# A minibinder against a cyanobacterial DUF3143 protein

The target is a DUF3143 domain-containing protein from Cyanobacteriota, possibly a single domain of it. Its modelled binding site combines hydrophobic side chains from helices, a strand and loops with several polar and acidic loop residues.

Target sequence: MAQLTPQSPLYNFPLPEIEAWLKKMGCDQNPQELNCWYVKKGNWEAEITLDIEDICVSYLNAGADGSDIKRAFPYSLSRQDIEDAVFSGP

The starting minibinder, 89 residues long: LPYIYVNRKGLRELKKILEALAAEAIKSGEARRVKKRLEKIAARIDSSDEPEVKIDIMGRGRFRVPREYMLRVIILLKRIIIKLEKALQ

This is the structural model for those sequences.
């Protein structure tokens, strides 16, 4: 593989690098479901799931009625694009 | 046995084969052996710099995995490995 940059598509990254990146962003891996991650920031929290079709994000209780706000992102997006989209919050 | 190209349809076929293999392995007491074999397949994909990797699911199917799908195949394999691991507890 050629040199990876934050602008490289996510599917080009080895899984250990994605896991290290999620940890660096403050996410905790679910020990019972290794593709599931949790993050809490100051005023929001989310579950991030590395699903087989998409990267799924559920912002917990972020809706006006207390419901979750759900987003899905293709693996063809760059790591930087996913980082910006996910960690900016709901 | 021909190689199935892993696109969205091929990934669903791979998922079906892996799920069946795991269920059979649990029922037959083969979960540890199958888990170890799938771990080796995942490691081989994860370490490859090639644009495509050919894999054989213990004689159940052969697949050509392009770079675009390698991460997703590894994710699928690890989900199956965890199911096998839980059955061994």
């Amino acid at each position: 593989m050629a040199q990876l940059t934050p602008q490289s598509p996510l599917y080009n990254f080895p899984l250990p690098e994605i896991e290290a990146w999620l940890k660096k962003m403050g996410c905790d891996q679910n020990p019972q479901e290794l593709n599931c991650w949790y993050v809490k920031k100051g005023n929001w929290e989310a579950e991030i799931t590395l699903d087989i079709e998409d990267i799924c994000v559920s912002y917990l209780n972020a809706g006006a009625d207390g419901s979750d706000i759900k987003r899905a992102f293709p693996y063809s997006l760059s790591r930087q694009d996913i980082e910006d989209a996910v960690f900016s919050g709901p | 046995l021909p190689y199935i190209y892993v696109n969205r349809k091929g990934l669903r076929e791979l998922k079906k084969i892996l799920e069946a293999l795991a269920a059979e392995a649990i029922k037959s007491g083969e979960a540890r052996r199958v888990k170890k074999r799938l771990e080796k397949i995942a490691a081989r994909i994860d370490s490859s710099d090639e644009p495509e990797v050919k894999i054989d699911i213990m004689g159940r199917g052969r697949f050509r995995v392009p770079r675009e799908y390698m991460l997703r195949v590894i994710i699928l394999l690890k989900r199956i490995i965890i199911k096998l691991e839980k059955a061994l507890q």

All structures and binding effects described here come from computation, and none has been measured. Each variant is built on the best design so far and compared with it.

## Helix 3 and the other binder helices

The starting design has no reliable placement on the target, so we cannot say what its side chains touch. The first swap is L71P, in binder helix 3. The predicted change in binding is a decrease. The pose remains uncertain, but proline lacks a backbone NH and may disrupt the helix.

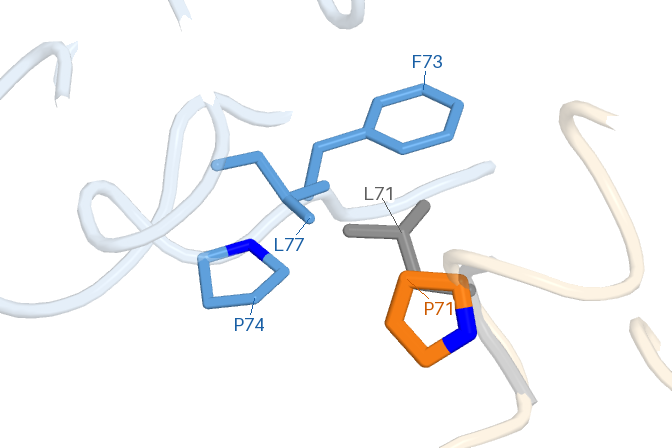
L71P with target F73, P74 and L77, the old binder laid onto the new pose; the old side chain is gray, the new one orange and target residues blue. In every panel, a dashed line is a polar contact in that particular model; a bond that most other predictions lack is treated as absent in the text.

L76A shortens another helix 3 leucine. In silico, affinity declines relative to the best design so far. No contacts can be assigned, though alanine suits helices, so lost hydrophobic surface is a likelier cause than backbone strain.

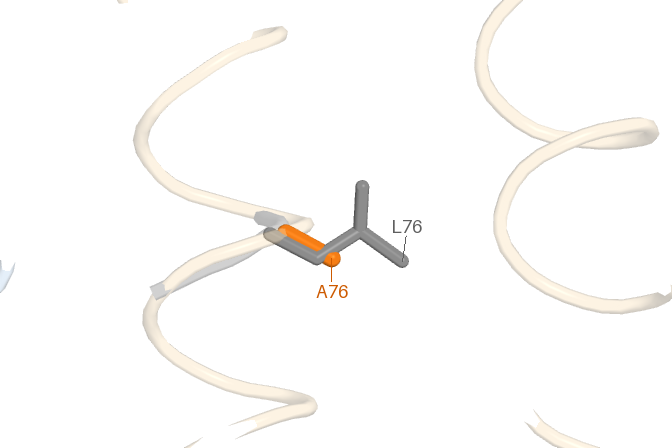
L76A, with the old binder laid onto the new pose and no target residue near enough to draw.

R8K exchanges one positive side chain for another in helix 1. Against the best design so far, it is predicted to be equivalent. The binder still lacks a clear placement, and R8 stays.

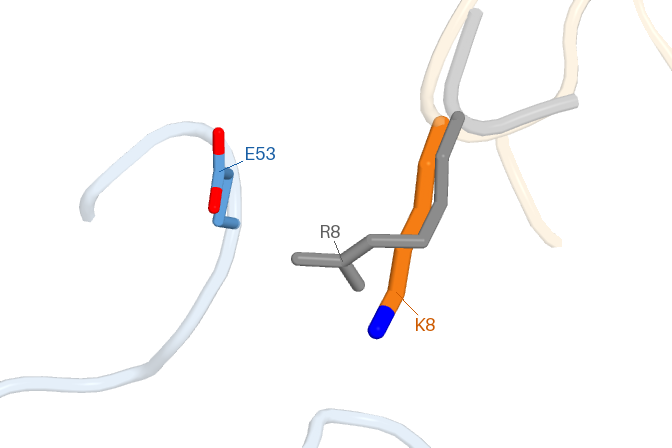
R8K with target E53.

E68W/R79K replaces an acid with a large aromatic and an arginine with lysine, both in helix 3. Modelled engagement of the target is essentially unchanged. No dependable pose emerges, and neither swap is kept.

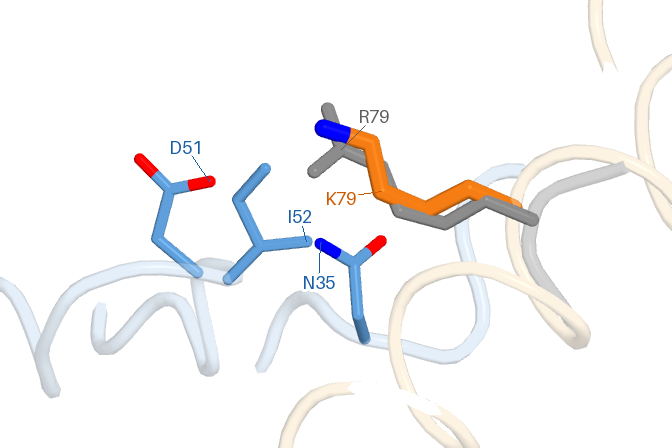
R79K with target N35, D51 and I52.

K86I puts a hydrophobic residue near the end of helix 3. The computed change in binding is negligible. The docking stays unresolved, and the lysine is retained.

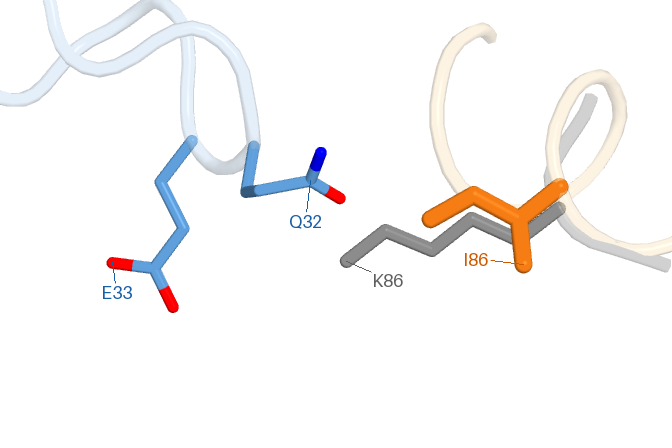
K86I with target Q32 and E33.

D46Y/I75Y introduces tyrosines into binder helices 2 and 3. In silico, affinity falls. Either ring could be too bulky for its surroundings, but without a trustworthy pose or separate swaps, neither can be blamed.

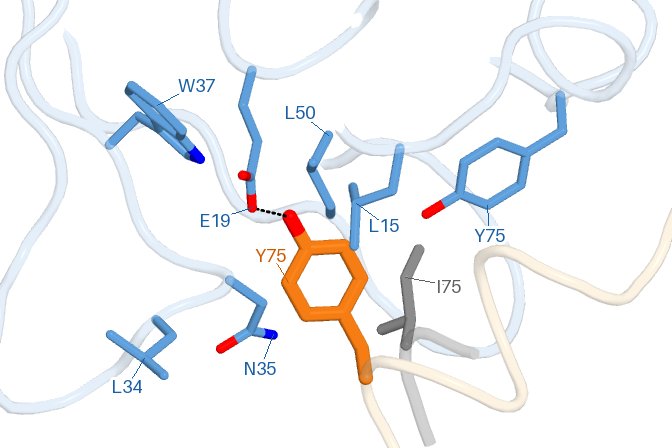
Binder I75Y with target L15, E19, L34, N35, W37, L50 and Y75.

D46L/R72F trades charges in helices 2 and 3 for hydrophobic side chains. The pair is predicted to bind more weakly than the best design so far. There are no reliable contacts to explain why.

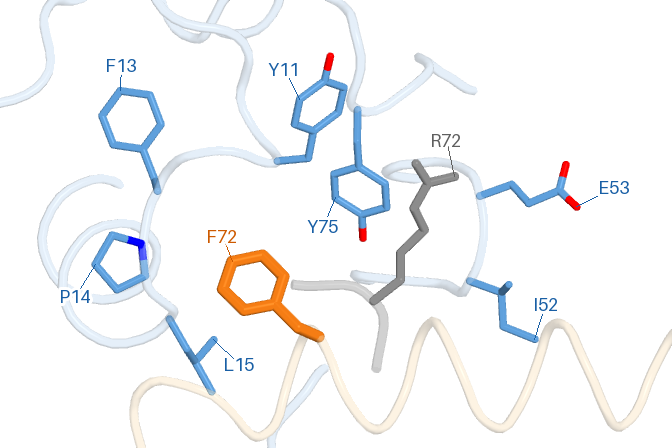
R72F with target Y11, F13, P14, L15, I52, E53 and Y75.

I74F replaces a branched helix 3 side chain with a flat ring. The outcome for modelled engagement is a loss. The ring may fit less well, although the placement is too uncertain to check.

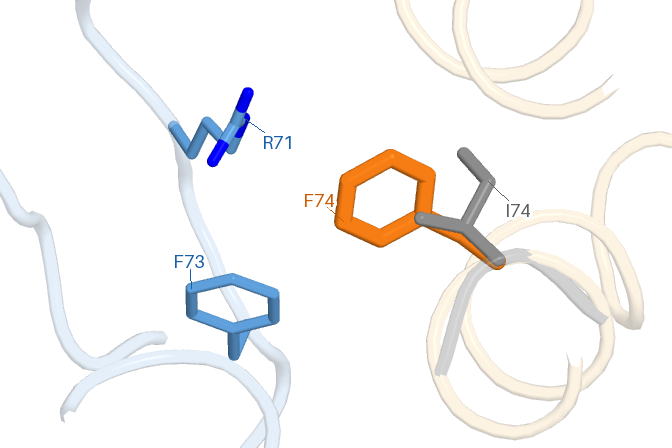
I74F with target R71 and F73, the old binder laid onto the new pose.

L11Y/L76F turns leucines in helices 1 and 3 into aromatics. Predicted binding decreases. Crowding is plausible, but the pose is unsettled and the two effects cannot be separated.

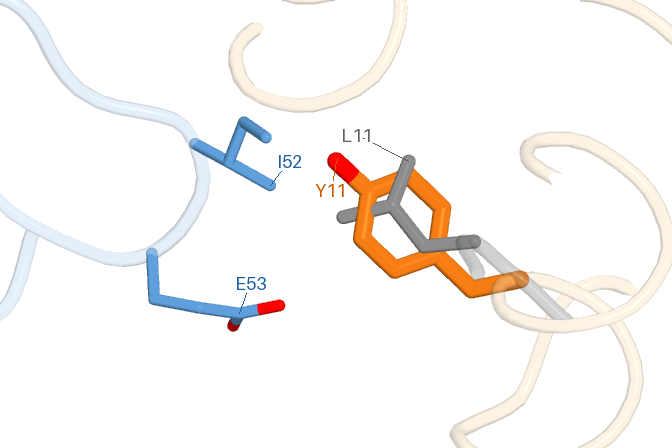
L11Y with target I52 and E53.

L76I keeps the size of this helix 3 side chain and moves its branch toward the backbone. Computed affinity declines, again without a clear pose. Taken with L76A and the pair containing L76F, this suggests that leucine's shape matters here.

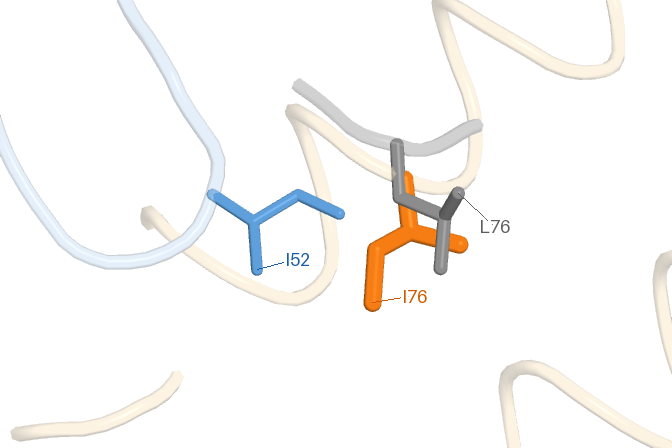
L76I with target I52.

R67F/R72V makes two helix 3 arginines hydrophobic. Compared with the best design so far, it is predicted to be weaker, and no dependable contacts show why. Both variants lacking R72 fare worse, but each carries another swap. The starting design remains the best so far.

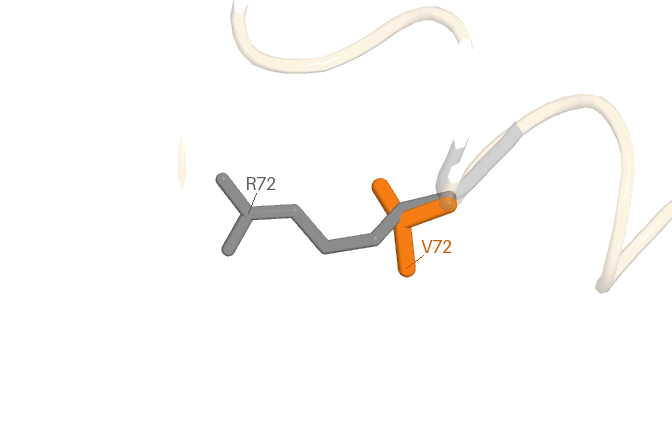
R72V, with the old binder laid onto the new pose and no target residue within drawing range.

## The far end of helix 3

K78S/I82Q replaces a lysine and an isoleucine, whose contacts are unknown, with neutral polar residues. The outcome for modelled engagement is a large improvement, and both swaps are carried forward.

The binder now has a well-defined pose. Its Q82 hydrogen-bonds to the backbone of target Q32 and L34 and rests against L34, while its S78 makes no consistent target contact. An amide can pair with exposed loop backbone as isoleucine cannot, which may explain the gain. Removing the long, charged K78 could also help, so the credit belongs to the pair.

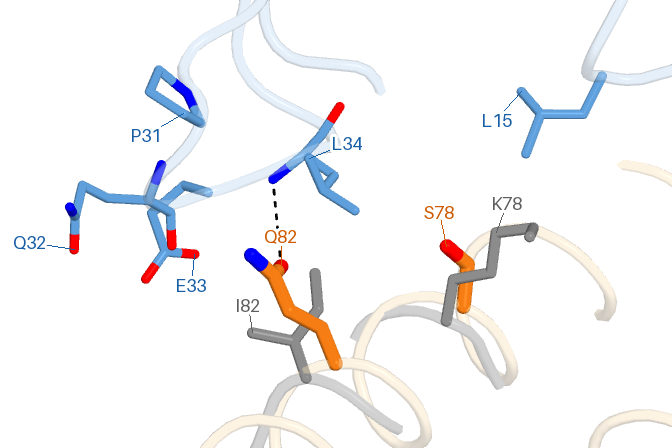
K78S/I82Q with target L15, P31, Q32, E33 and L34.

R79I changes a binder arginine that lies against target N35 and forms a salt bridge with target D51. Predicted binding increases, and the swap is kept. I79 maintains the N35 contact and gives up the salt bridge. A compact side chain probably costs less to immobilize and desolvate here, enough to outweigh the lost charge pair. The earlier R79K kept the charge and came with another swap in a design without a settled pose, so it tells us little about this.

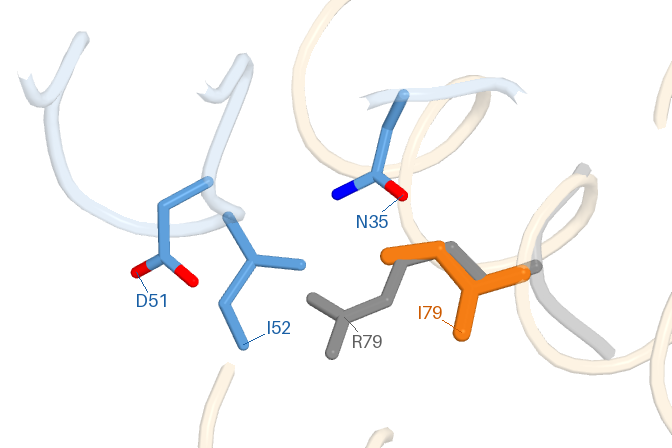
R79I with target N35, D51 and I52.

Q82H alters the glutamine, which in the current model hydrogen-bonds to the backbone of target P31, Q32 and L34 and touches the L34 side chain. In silico, affinity improves over the best design so far, and histidine is carried forward. H82 retains the P31 hydrogen bond and the L34 packing but loses the other backbone bonds. The contacts alone therefore do not explain the gain; perhaps the stiffer ring fits the loop better.

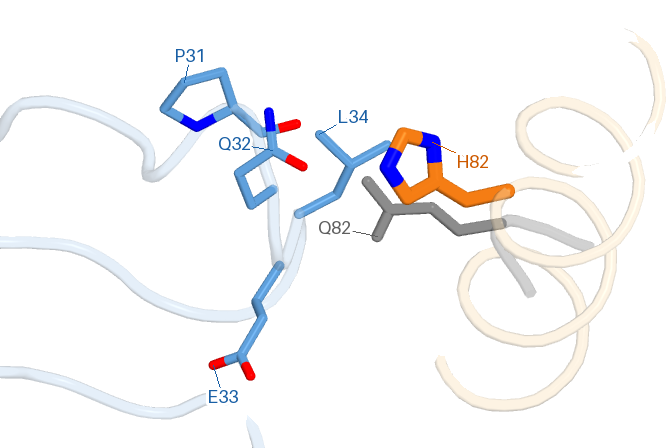
Q82H with target P31, Q32, E33 and L34.

## Helix 1 and the margins of the interface

R8E reverses the charge of a helix 1 arginine that forms salt bridges with target E53 and D54 and hydrogen-bonds to the E53 backbone. Against the best design so far, it is predicted to be weaker, so R8 stays.

E8 places a negative charge beside target E53. Elsewhere, binder R12 loses its salt bridge to E53 and H82 its bond to target P31, while binder R72 gains a hydrogen bond to the target I52 backbone and a contact with E53. Repulsion from the acidic loop likely shifts the binder, with effects reaching across the interface.

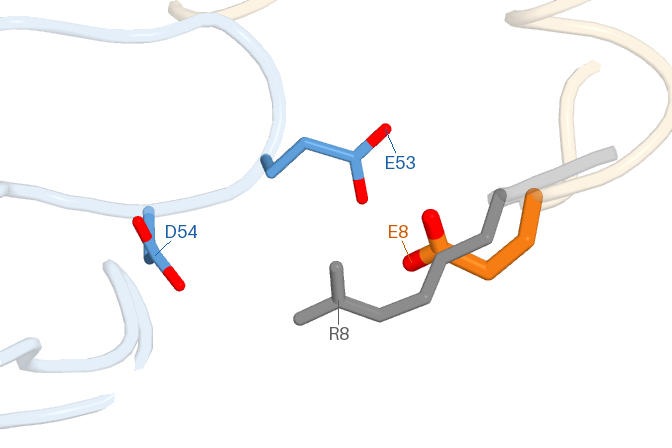
R8E with target E53 and D54.

H82R replaces the helix 3 histidine that bonds to the target P31 backbone and leans on L34. The outcome for modelled engagement is a loss, and H82 is retained. Arginine makes the same contacts, so they do not account for the difference. Its flexibility or charge may be costly, which would fit histidine also outperforming the flexible glutamine.

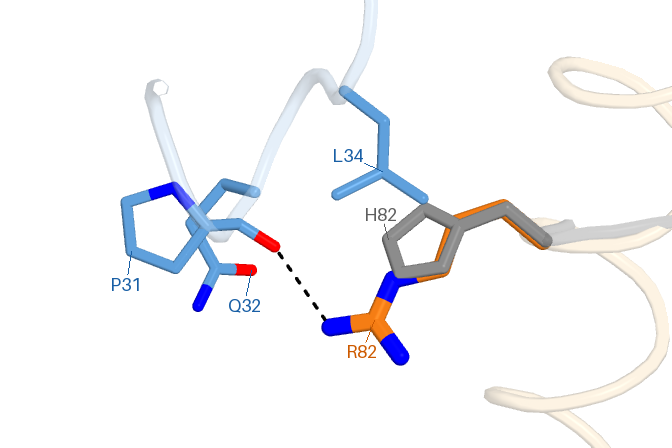
H82R with target P31, Q32 and L34.

R37M removes a charge in helix 2, at a position with no lasting target contact. Predicted binding shows no real change. Methionine finds no steady partner either, which probably explains the indifference, and the swap is not kept.

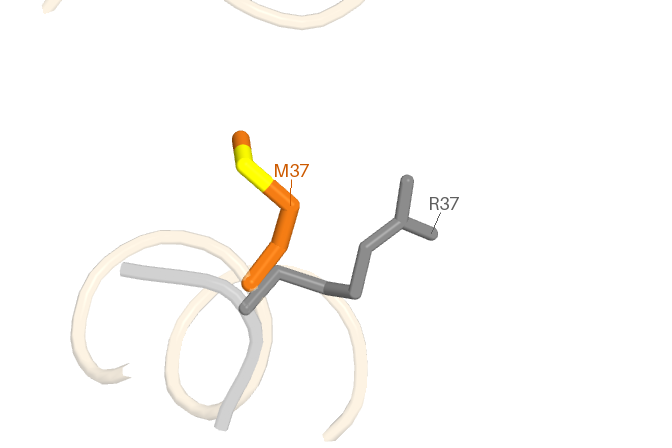
R37M, with no target residue close enough to draw.

K9E reverses the charge of a helix 1 lysine that sits next to R8 and has no regular partner on the target. In silico, affinity is on par with the best design so far, and K9 stays. E9 also makes no persistent contact, although binder R67 now touches target M1. The contrast with R8E suggests that charge matters mainly where a side chain reaches the acidic loop.

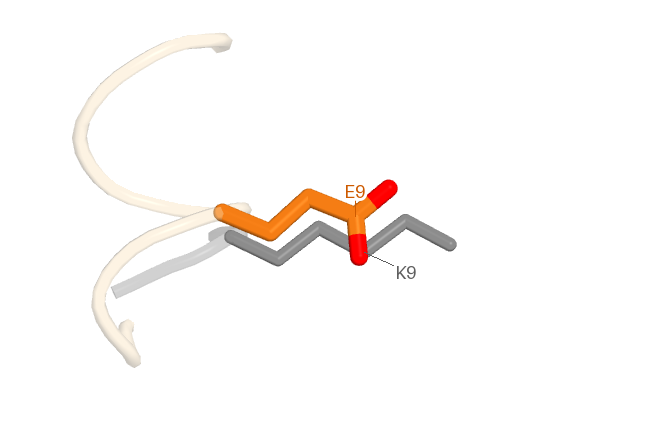
K9E, with no target residue near enough to show.

## The whole interface

The best design overall carries K78S/R79I/I82H relative to the start. It is predicted to bind far better, with a confidently modelled interface.

Final sequence: LPYIYVNRKGLRELKKILEALAAEAIKSGEARRVKKRLEKIAARIDSSDEPEVKIDIMGRGRFRVPREYMLRVIILLSIIIHKLEKALQ

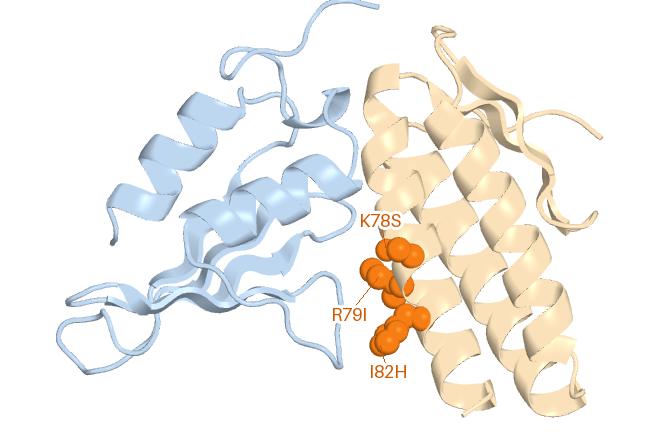
The final complex, with the target pale blue, the binder pale orange and side chains that differ from the start as orange spheres.

The predictions favor a hydrophobic, aliphatic face on helix 3. Binder L71 sits against target Y11, L15, I18 and Y75; binder I74 meets target L15; and binder I75 touches target L15, L50 and Y75. Target I52 gathers binder L11, K15, R72 and L76, while binder R72 and E68 reach target Y75 and Y11 respectively. Variants with proline at 71, aromatics at 11, 74, 75 or 76, alanine or isoleucine at 76, or hydrophobic replacements at 72 all fare worse. These are best avoided, bearing in mind that they lacked a reliable pose and several came in pairs.

At the target's acidic E53 and D54, the models favor positive charge, supplied by binder R8 and R12, and disfavor an acid at 8. Binder positions 9 and 37 tolerate the swaps tried.

Along the target loop from P31 to N35, the predictions favor a compact hydrophobic residue at binder position 79 and a side chain at 82 that can both hydrogen-bond to backbone and pack against L34, in designs that also carry S78. Histidine does best among the residues tried at 82, and arginine is the poorer choice at both 79 and 82.